Biochemist: The target is a leucine-rich repeat sequence from Rubripirellula lacrimiformis, possibly one domain of a larger protein: MNKSQRLRYLASAIEGSGAKANDAYGIDAHESQLADRHVVALAGWADLQFLIANFSRITNFSLPLICEFGRLTDLAIGGTRITDSAIRSAKFPDSITHLSLSDIPLTESSVENIR

The starting binder is an antibody Fv, with each chain numbered sequentially: VH: QVQLKQSDAELVKPGASVKISCKASGYTFTGYFMHWVKQKPEQGLDWIGYINPADGTIKYNEKFKDKVTLTADKSSSTASMHLNSLTSEDSAVYFCKRSSSANDYWGQGTTLTVSS VL: DILMTQSHKFMSTSVGDRVSITCKASQDVNRFLAWYQQKPGRSPKVLIYSASRRHTGVPDRFTGSGSGTDFTLTISNVQSEDLTDYFCQQYYSLPYTFGVGTKLELK

A model of the two together, with the target as the first chain:
Amino acid sequence: MNKSQRLRYLASAIEGSGAKANDAYGIDAHESQLADRHVVALAGWADLQFLIANFSRITNFSLPLICEFGRLTDLAIGGTRITDSAIRSAKFPDSITHLSLSDIPLTESSVENIR
Amino acid sequence: QVQLKQSDAELVKPGASVKISCKASGYTFTGYFMHWVKQKPEQGLDWIGYINPADGTIKYNEKFKDKVTLTADKSSSTASMHLNSLTSEDSAVYFCKRSSSANDYWGQGTTLTVSS
Amino acid sequence: DILMTQSHKFMSTSVGDRVSITCKASQDVNRFLAWYQQKPGRSPKVLIYSASRRHTGVPDRFTGSGSGTDFTLTISNVQSEDLTDYFCQQYYSLPYTFGVGTKLELK
Repeated sequence: MNKSQRLRYLASAIEGSGAKANDAYGIDAHESQLADRHVVALAGWADLQFLIANFSRITNFSLPLICEFGRLTDLAIGGTRITDSAIRSAKFPDSITHLSLSDIPLTESSVENIR
Repeated sequence: QVQLKQSDAELVKPGASVKISCKASGYTFTGYFMHWVKQKPEQGLDWIGYINPADGTIKYNEKFKDKVTLTADKSSSTASMHLNSLTSEDSAVYFCKRSSSANDYWGQGTTLTVSS
Repeated sequence: DILMTQSHKFMSTSVGDRVSITCKASQDVNRFLAWYQQKPGRSPKVLIYSASRRHTGVPDRFTGSGSGTDFTLTISNVQSEDLTDYFCQQYYSLPYTFGVGTKLELK
């Protein structure tokens, strides 16, 4: 899939959310209406490298799906409806180098899980 | 073309209330958060709060929570900020802005002058 | 609240020079840092978001760098229209906060 085809796929998956497909490998959904249904639409594409979804509408339902992106390097999910309990049990992919959980109250057990 | 058109400058007396409006065009109003920012002359900017027009969710900076009420009207694509119990400390330029990311756009500003 | 510190309120430069404006966050803001330009009597204009990404239409001479707590806006080949105010903003955690600004002026 070339760059244009990847951008069209991403744009289709996030249609109506206010998010932007960026660099064919990522989604900028900061302060957008990105929701669980958009994450489901993205789940078929393994090449996603960054997902910036702070202050979006995603919930605990999306987190396991997000964690299946094996090339994901940058993930931001602060200020969403994702809670400590989901973070505590999440299996984040080894590829992640930048993880933002701002404005989510975390227990010590969740902090240990993300190390 | 994304545009945020703010209401005209206001001159008001202490103790009064004022409504500053921000009419959005060129995009889907409910797709993005609307923020409000205060700027006093020769000073930095203060973030007031945001409203999500899609669901009415609001967050205030604690220092403004008793001063400001944010609203959004989907039918007119207009966000509004109400300031109450005005004092000279409220004299400033107030901006609406869309999102704090790749989608950042600013209104032209509304000057509020509070004088007796 | 996260304090955003710009250590220089004023900086002097010449047209054609390279200048770097710094911004320091009191705690980690990841890459959620924007740089704004503001001309007198005008609304702010975003130059850089996500620490290093240029907003649409921003000239290449504006470069953002850094992550975490230390951030830099670099202007290469300074033009006369660049002699104005610059400030940073974190959008990592509520309340969002701004630096007080750096005024770039002619040497």

Where does it sit?

Structural biologist: Across the target's strands and adjoining loops. Target Glu31 hydrogen-bonds with heavy His35, light Tyr96 and the backbone of heavy Ser100, while the binder's aromatic rings meet target His30 and Phe55. Every structure and binding change here comes from a model's assessment of the interface, not from measurement.

Biochemist: Is the heavy N103V variant, in CDR-H3, predicted to be the better binder?

Structural biologist: No, predicted worse. Heavy Asn103 hydrogen-bonds to target Lys20. Valine has no polar group to offer that amine and finds no lasting contact, which probably explains the loss. The starting design remains our baseline, the best so far.

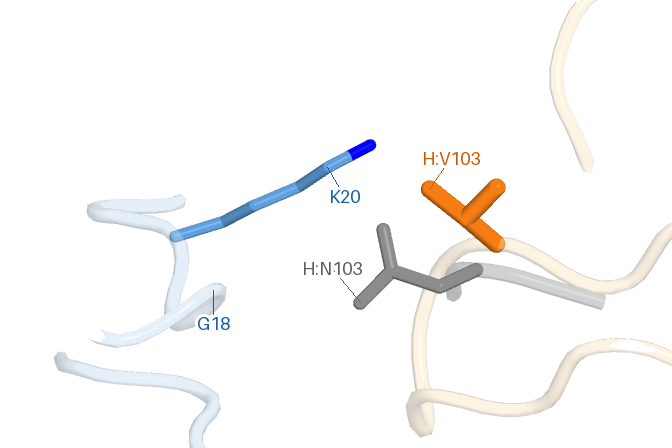
Heavy N103V near target Gly18 and Lys20, with the old side chain gray, the new one orange and target residues blue. Each close-up shows one of several predicted models, with close polar atoms joined by dashes; the text goes by what most predictions agree on, which may be fewer bonds.

Biochemist: What does heavy N52Y, in CDR-H2, do to affinity?

Structural biologist: It is predicted to reduce it sharply. Heavy Asn52 hydrogen-bonds to target Gln33, and with tyrosine the model cannot place the antibody reliably. The ring may be too large for a spot that suits a small amide.

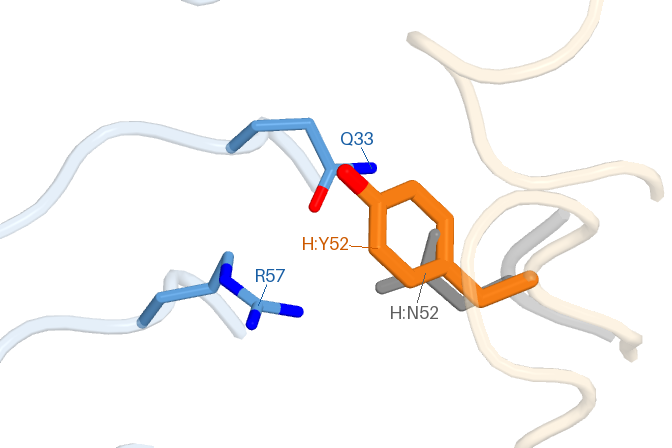
Heavy N52Y, laid onto the earlier design's pose, with target Gln33 and Arg57.

Biochemist: Would a variant combining heavy S101G with light F32W and Y96L beat the baseline?

Structural biologist: Probably not; it is predicted to fall far short. In the baseline, light Tyr96 in CDR-L3 hydrogen-bonds to target His30 and Glu31, light Phe32 in CDR-L1 rests against target Ile52 and Ala76, and heavy Ser101 in CDR-H3 grazes the surface. The variant's pose is uncertain. Losing the tyrosine hydroxyl is a plausible cause, but this step isolates no mutation.

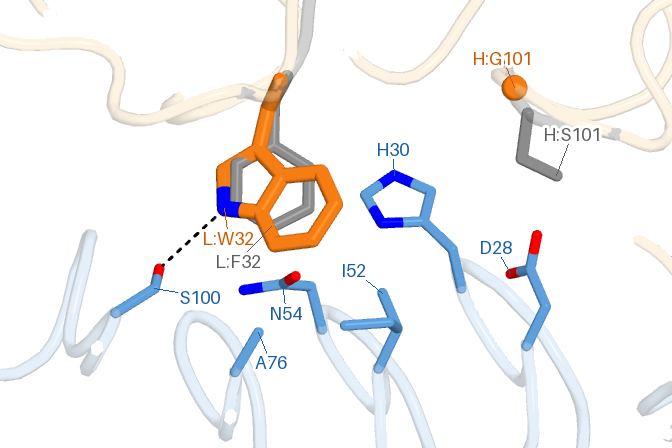
Light F32W and heavy S101G with target Asp28, His30, Ile52 and Ala76.

Biochemist: Do heavy Y50K and S99K, together with light R31S, favour binding or disfavour it?

Structural biologist: They strongly disfavour it in the prediction, and no dependable pose emerges. Heavy Tyr50 in CDR-H2 and Ser99 in CDR-H3 originally brush target Phe55 and Glu31 respectively, while light Arg31 in CDR-L1 has no regular partner. Long, charged lysines may be hard to accommodate there, though the effects cannot be separated.

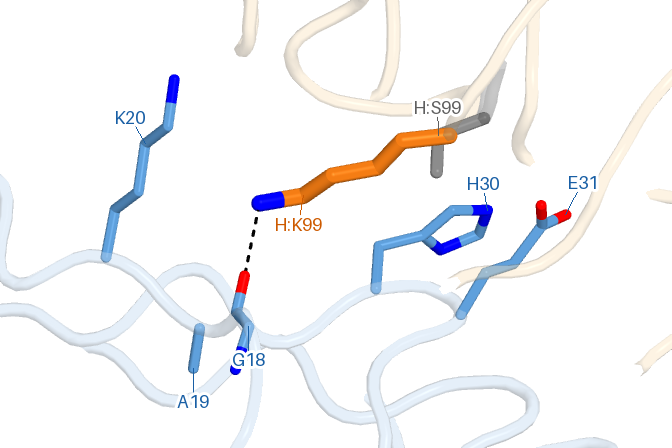
Heavy S99K with target Lys20, His30 and Glu31.

Biochemist: Is heavy S100F, in CDR-H3, predicted to bind better?

Structural biologist: No, predicted worse. Heavy Ser100 bonds to target Glu31 through its backbone, which phenylalanine could also do in principle. The variant's placement is unreliable, so I can only suggest that the ring disturbs the loop's fit.

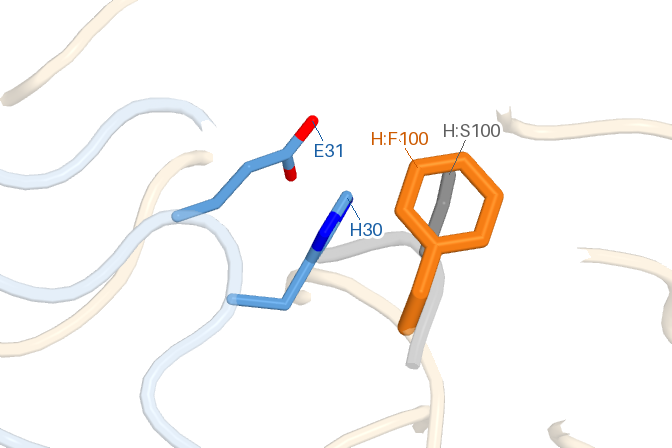
Heavy S100F beside target His30 and Glu31.

Biochemist: How does light Y92N, in CDR-L3, affect affinity?

Structural biologist: It raises predicted affinity, and this becomes the baseline. The backbone hydrogen bond to target Ser102 survives, though the ring's packing there goes. Heavy Ser100 gains a hydrogen bond to target Glu31, while light Ser93 loses its bond to target Asp103. That trade does not clearly explain the gain.

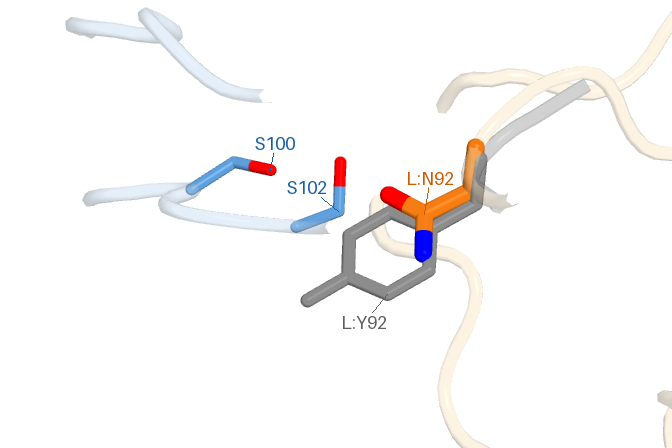
Light Y92N with target Ser100 and Ser102.

Biochemist: If heavy N52D and A54E were built in along with light R31N, would that beat the new baseline?

Structural biologist: Probably not; it is expected to bind far worse. Heavy Asn52 and Ala54 in CDR-H2 both contact target Gln33, and in this baseline light Arg31 forms a salt bridge with target Asp74. The variant has no trustworthy pose. Clustering acids beside heavy Asp55 could hurt, as could removing the arginine's charge.

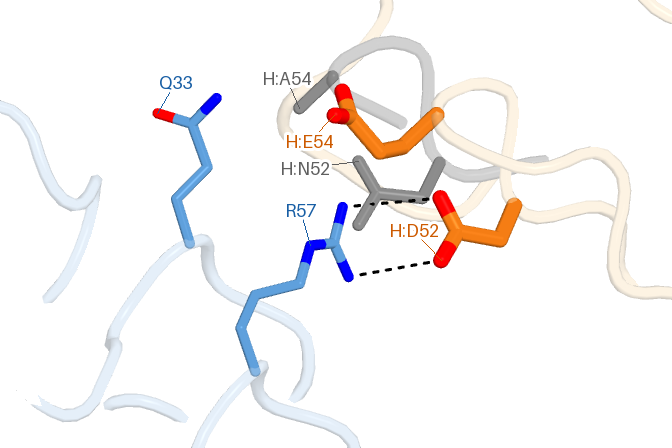
Heavy N52D and A54E near target Gln33 and Arg57.

Biochemist: Does heavy N103T favour binding or disfavour it?

Structural biologist: It disfavours it, by the prediction. Heavy Asn103 now hydrogen-bonds to the backbone of target Gly18, whereas threonine only skims target Lys20. Heavy Ser100 also loses its new bond to target Glu31. Valine and threonine both branch close to the backbone, and both may lack the reach of asparagine's amide.

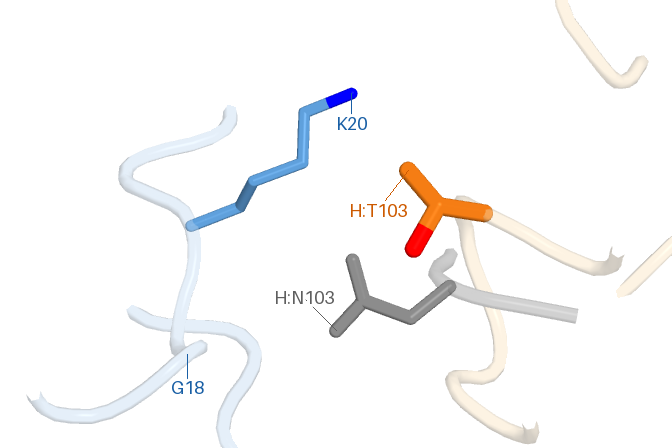
Heavy N103T with target Gly18 and Lys20.

Biochemist: Is heavy Y32L, in CDR-H1, predicted to be the better binder?

Structural biologist: Yes, predicted better, and it is carried forward. Leucine keeps the tyrosine's contact with target Gly18 and adds target Ser32. Its neighbours, heavy Gly31 and Phe33, form backbone-to-backbone hydrogen bonds with target Gln33 and Glu31 respectively, and heavy Ser99 bonds to that glutamate too. The smaller side chain seems to let the loops settle together, despite losing other contacts with target Gln33 and a salt bridge to target Arg57.

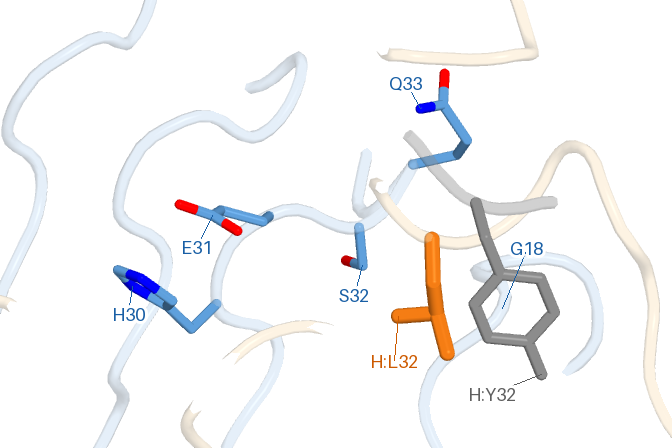
Heavy Y32L with target Gly18, Glu31, Ser32 and Gln33.

Biochemist: What does light Y91L, in CDR-L3, do to affinity?

Structural biologist: It greatly reduces modelled affinity. Light Tyr91 lies against target His30, while leucine makes no consistent contact. The heavy chain's contacts shift too: some appear, but heavy Ser99 lets go of target Glu31, and heavy Gly31 of target Gln33. The histidine appears to need a broad aromatic neighbour.

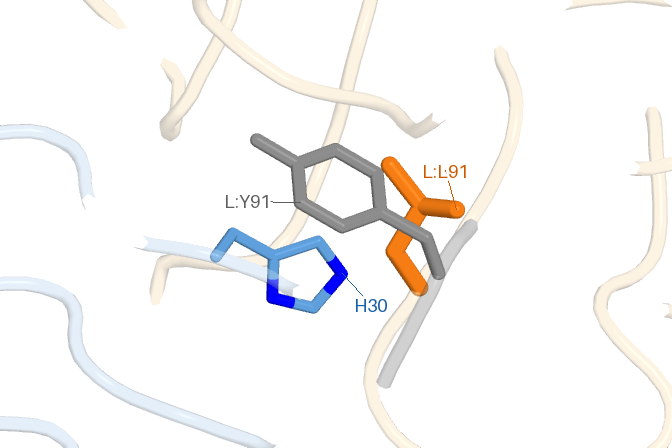
Light Y91L beside target His30.

Biochemist: Would heavy G31D, in CDR-H1, beat the baseline?

Structural biologist: Probably not; they are predicted to be about even, so glycine stays. Aspartate keeps the backbone bond to target Gln33 and adds packing against target Ser17 and Gly18. Meanwhile CDR-H3 trades bonds to target Asn22 and Asp28 for contacts with target Gly18 and Lys20. The gains and losses may cancel.

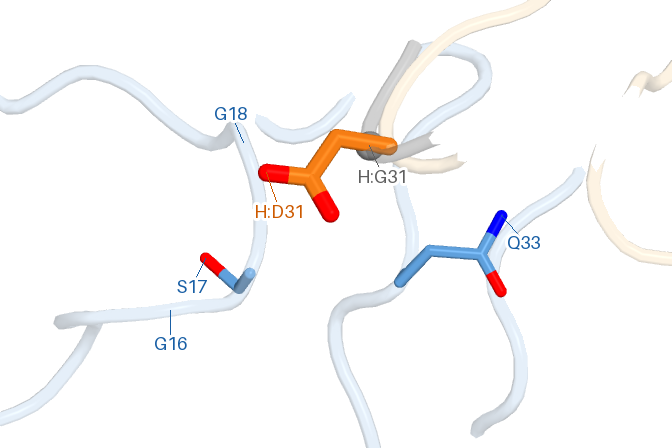
Heavy G31D with target Gly16, Ser17, Gly18 and Gln33.

Biochemist: Does heavy G31N, combined with light N30S and F32L in CDR-L1, favour binding or disfavour it?

Structural biologist: It favours it in the prediction, and all three mutations join the baseline. Heavy Asn31 makes the contacts aspartate does, plus a hydrogen bond to the backbone of target Gly16, plausibly because an amide can donate where a carboxylate cannot. Light Ser30 remains peripheral, and light Leu32 meets target Ile52 where phenylalanine meets target Ala76 and Ser100. Heavy Ser101 gains a bond to target Asp28, although other contacts there go and heavy Arg98 nears the like-charged target Lys20. No single mutation can take the credit.

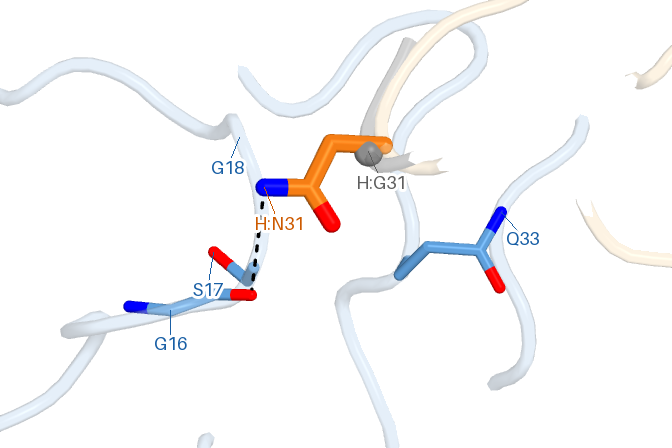
Heavy G31N with target Gly16, Ser17, Gly18 and Gln33.

Biochemist: Is heavy S99Y predicted to improve binding?

Structural biologist: No, predicted far worse. Tyrosine presses against target His30 and Glu31 but gives up serine's hydrogen bond to the glutamate, and heavy Asn31 loses its backbone bond to target Gln33. A hydroxyl close to the backbone seems to fit here, whereas a large ring may push the loops apart.

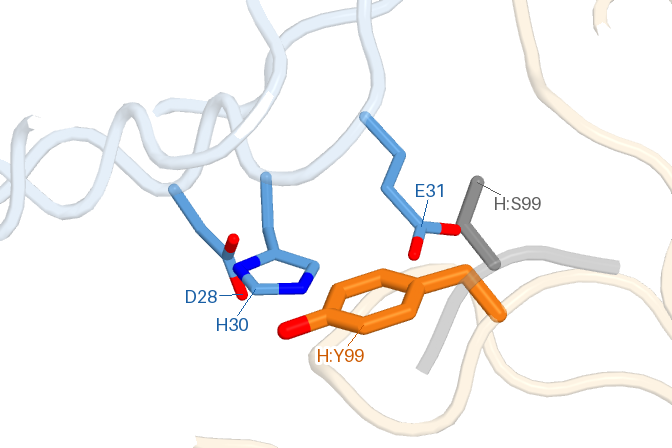
Heavy S99Y with target Asp28, His30 and Glu31.

Biochemist: And what happens to affinity with heavy H35W, in CDR-H1?

Structural biologist: It is predicted to drop. Tryptophan still hydrogen-bonds to target Glu31 but lacks histidine's packing against it. Although other contacts form, heavy Ser101 disengages from target Asp28 and His30. The larger ring probably preserves its own bond at its neighbours' expense.

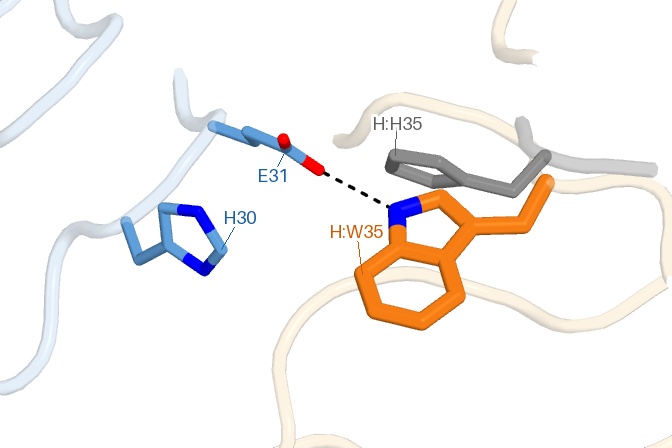
Heavy H35W beside target His30 and Glu31.

Biochemist: Would heavy L32Y, restoring the original residue, beat the baseline?

Structural biologist: Probably not; it is expected to fall short. Tyrosine touches target Gly18 and hydrogen-bonds to its backbone, but loses leucine's contact with target Ser32. Next door, heavy Asn31 loses its hold on target Gly16, Ser17 and Gln33. This supports the idea that leucine helps by letting its neighbours engage.

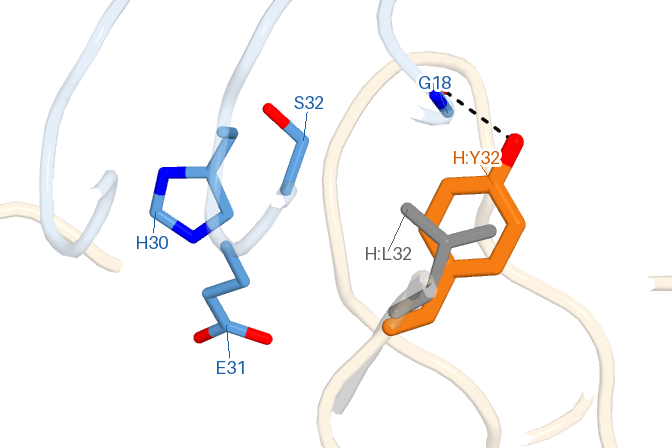
Heavy L32Y with target Gly18, His30, Glu31 and Ser32.

Biochemist: Does heavy L32Y favour or disfavour binding when light R31V and L94R accompany it?

Structural biologist: The combination is predicted to disfavour it. In CDR-L3, light Arg94 keeps leucine's contact with target Phe55 and adds a salt bridge to target Asp103. Light Val31 still touches target His98, but loses arginine's hydrogen bond to it and the salt bridge to target Asp74. Heavy Asn31 suffers the same losses as in the previous step. Since heavy L32Y is unfavourable alone, the light mutations' effects remain unclear.

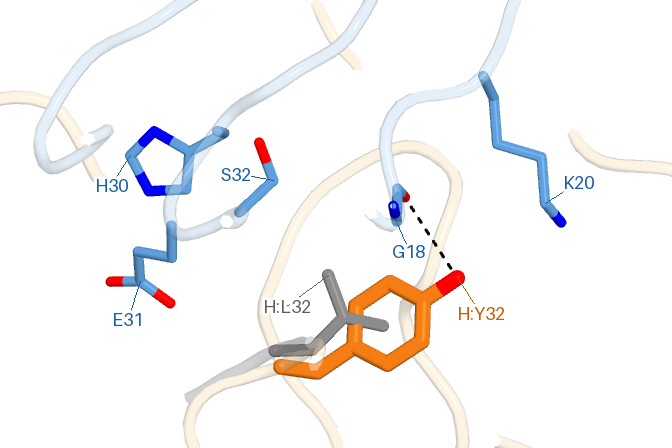
Heavy L32Y with target Gly18, Lys20, Glu31 and Ser32.

Biochemist: Is the light N92Y reversion predicted to be the better binder?

Structural biologist: No, predicted comparable, so asparagine stays. Both residues keep the backbone bond to target Ser102. Tyrosine replaces asparagine's hydrogen bond to target Ser100 with packing against both serines. Asparagine's earlier advantage apparently depends on the surrounding design.

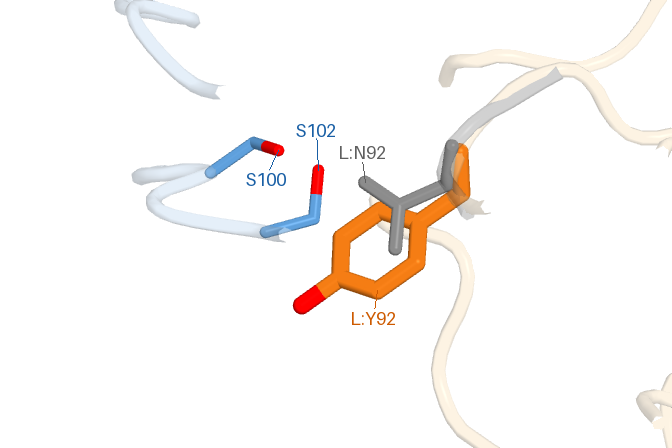
Light N92Y with target Ser100 and Ser102.

Biochemist: Which design comes out best overall?

Structural biologist: The one carrying heavy G31N and Y32L with light N30S, F32L and Y92N. It is predicted to bind far better than the start, with a confidently modelled interface. Its sequence is: VH: QVQLKQSDAELVKPGASVKISCKASGYTFTNLFMHWVKQKPEQGLDWIGYINPADGTIKYNEKFKDKVTLTADKSSSTASMHLNSLTSEDSAVYFCKRSSSANDYWGQGTTLTVSS VL: DILMTQSHKFMSTSVGDRVSITCKASQDVSRLLAWYQQKPGRSPKVLIYSASRRHTGVPDRFTGSGSGTDFTLTISNVQSEDLTDYFCQQYNSLPYTFGVGTKLELK

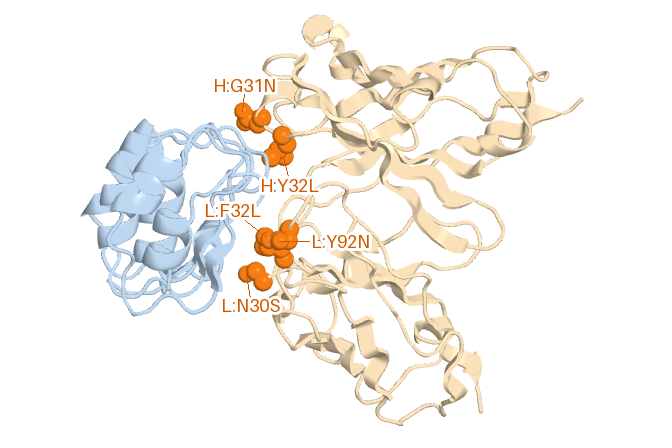
The final complex, with the target pale blue, the binder pale orange and side chains that differ from the start as orange spheres.

Biochemist: So what does this target want from a binder?

Structural biologist: The predictions favour a close polar fit around target Glu31, with hydrogen bonds from heavy His35, heavy Ser99 and light Tyr96. They favour aromatic support beside it, especially light Tyr91 against target His30. Heavy Phe33 and light Leu94 cover target Phe55, though neither is varied alone.

Along the target's loops, they favour a compact hydrophobic residue, heavy Leu32, and amides that reach exposed backbone: heavy Asn103 and, less certainly, heavy Asn31. At the edges, heavy Asp55, light Arg31 and light Arg53 pair with target Arg57, Asp74 and Asp23 respectively, though no step isolates those salt bridges. Light position 92 bonds through its backbone and accepts asparagine or tyrosine in the final design.

They argue against bulky rings at heavy positions 52, 99 and 100, tryptophan at heavy 35, short branched residues at heavy 103, and leucine at light 91. Above all, they favour side chains that make their own contacts while leaving room for their neighbours' hydrogen bonds.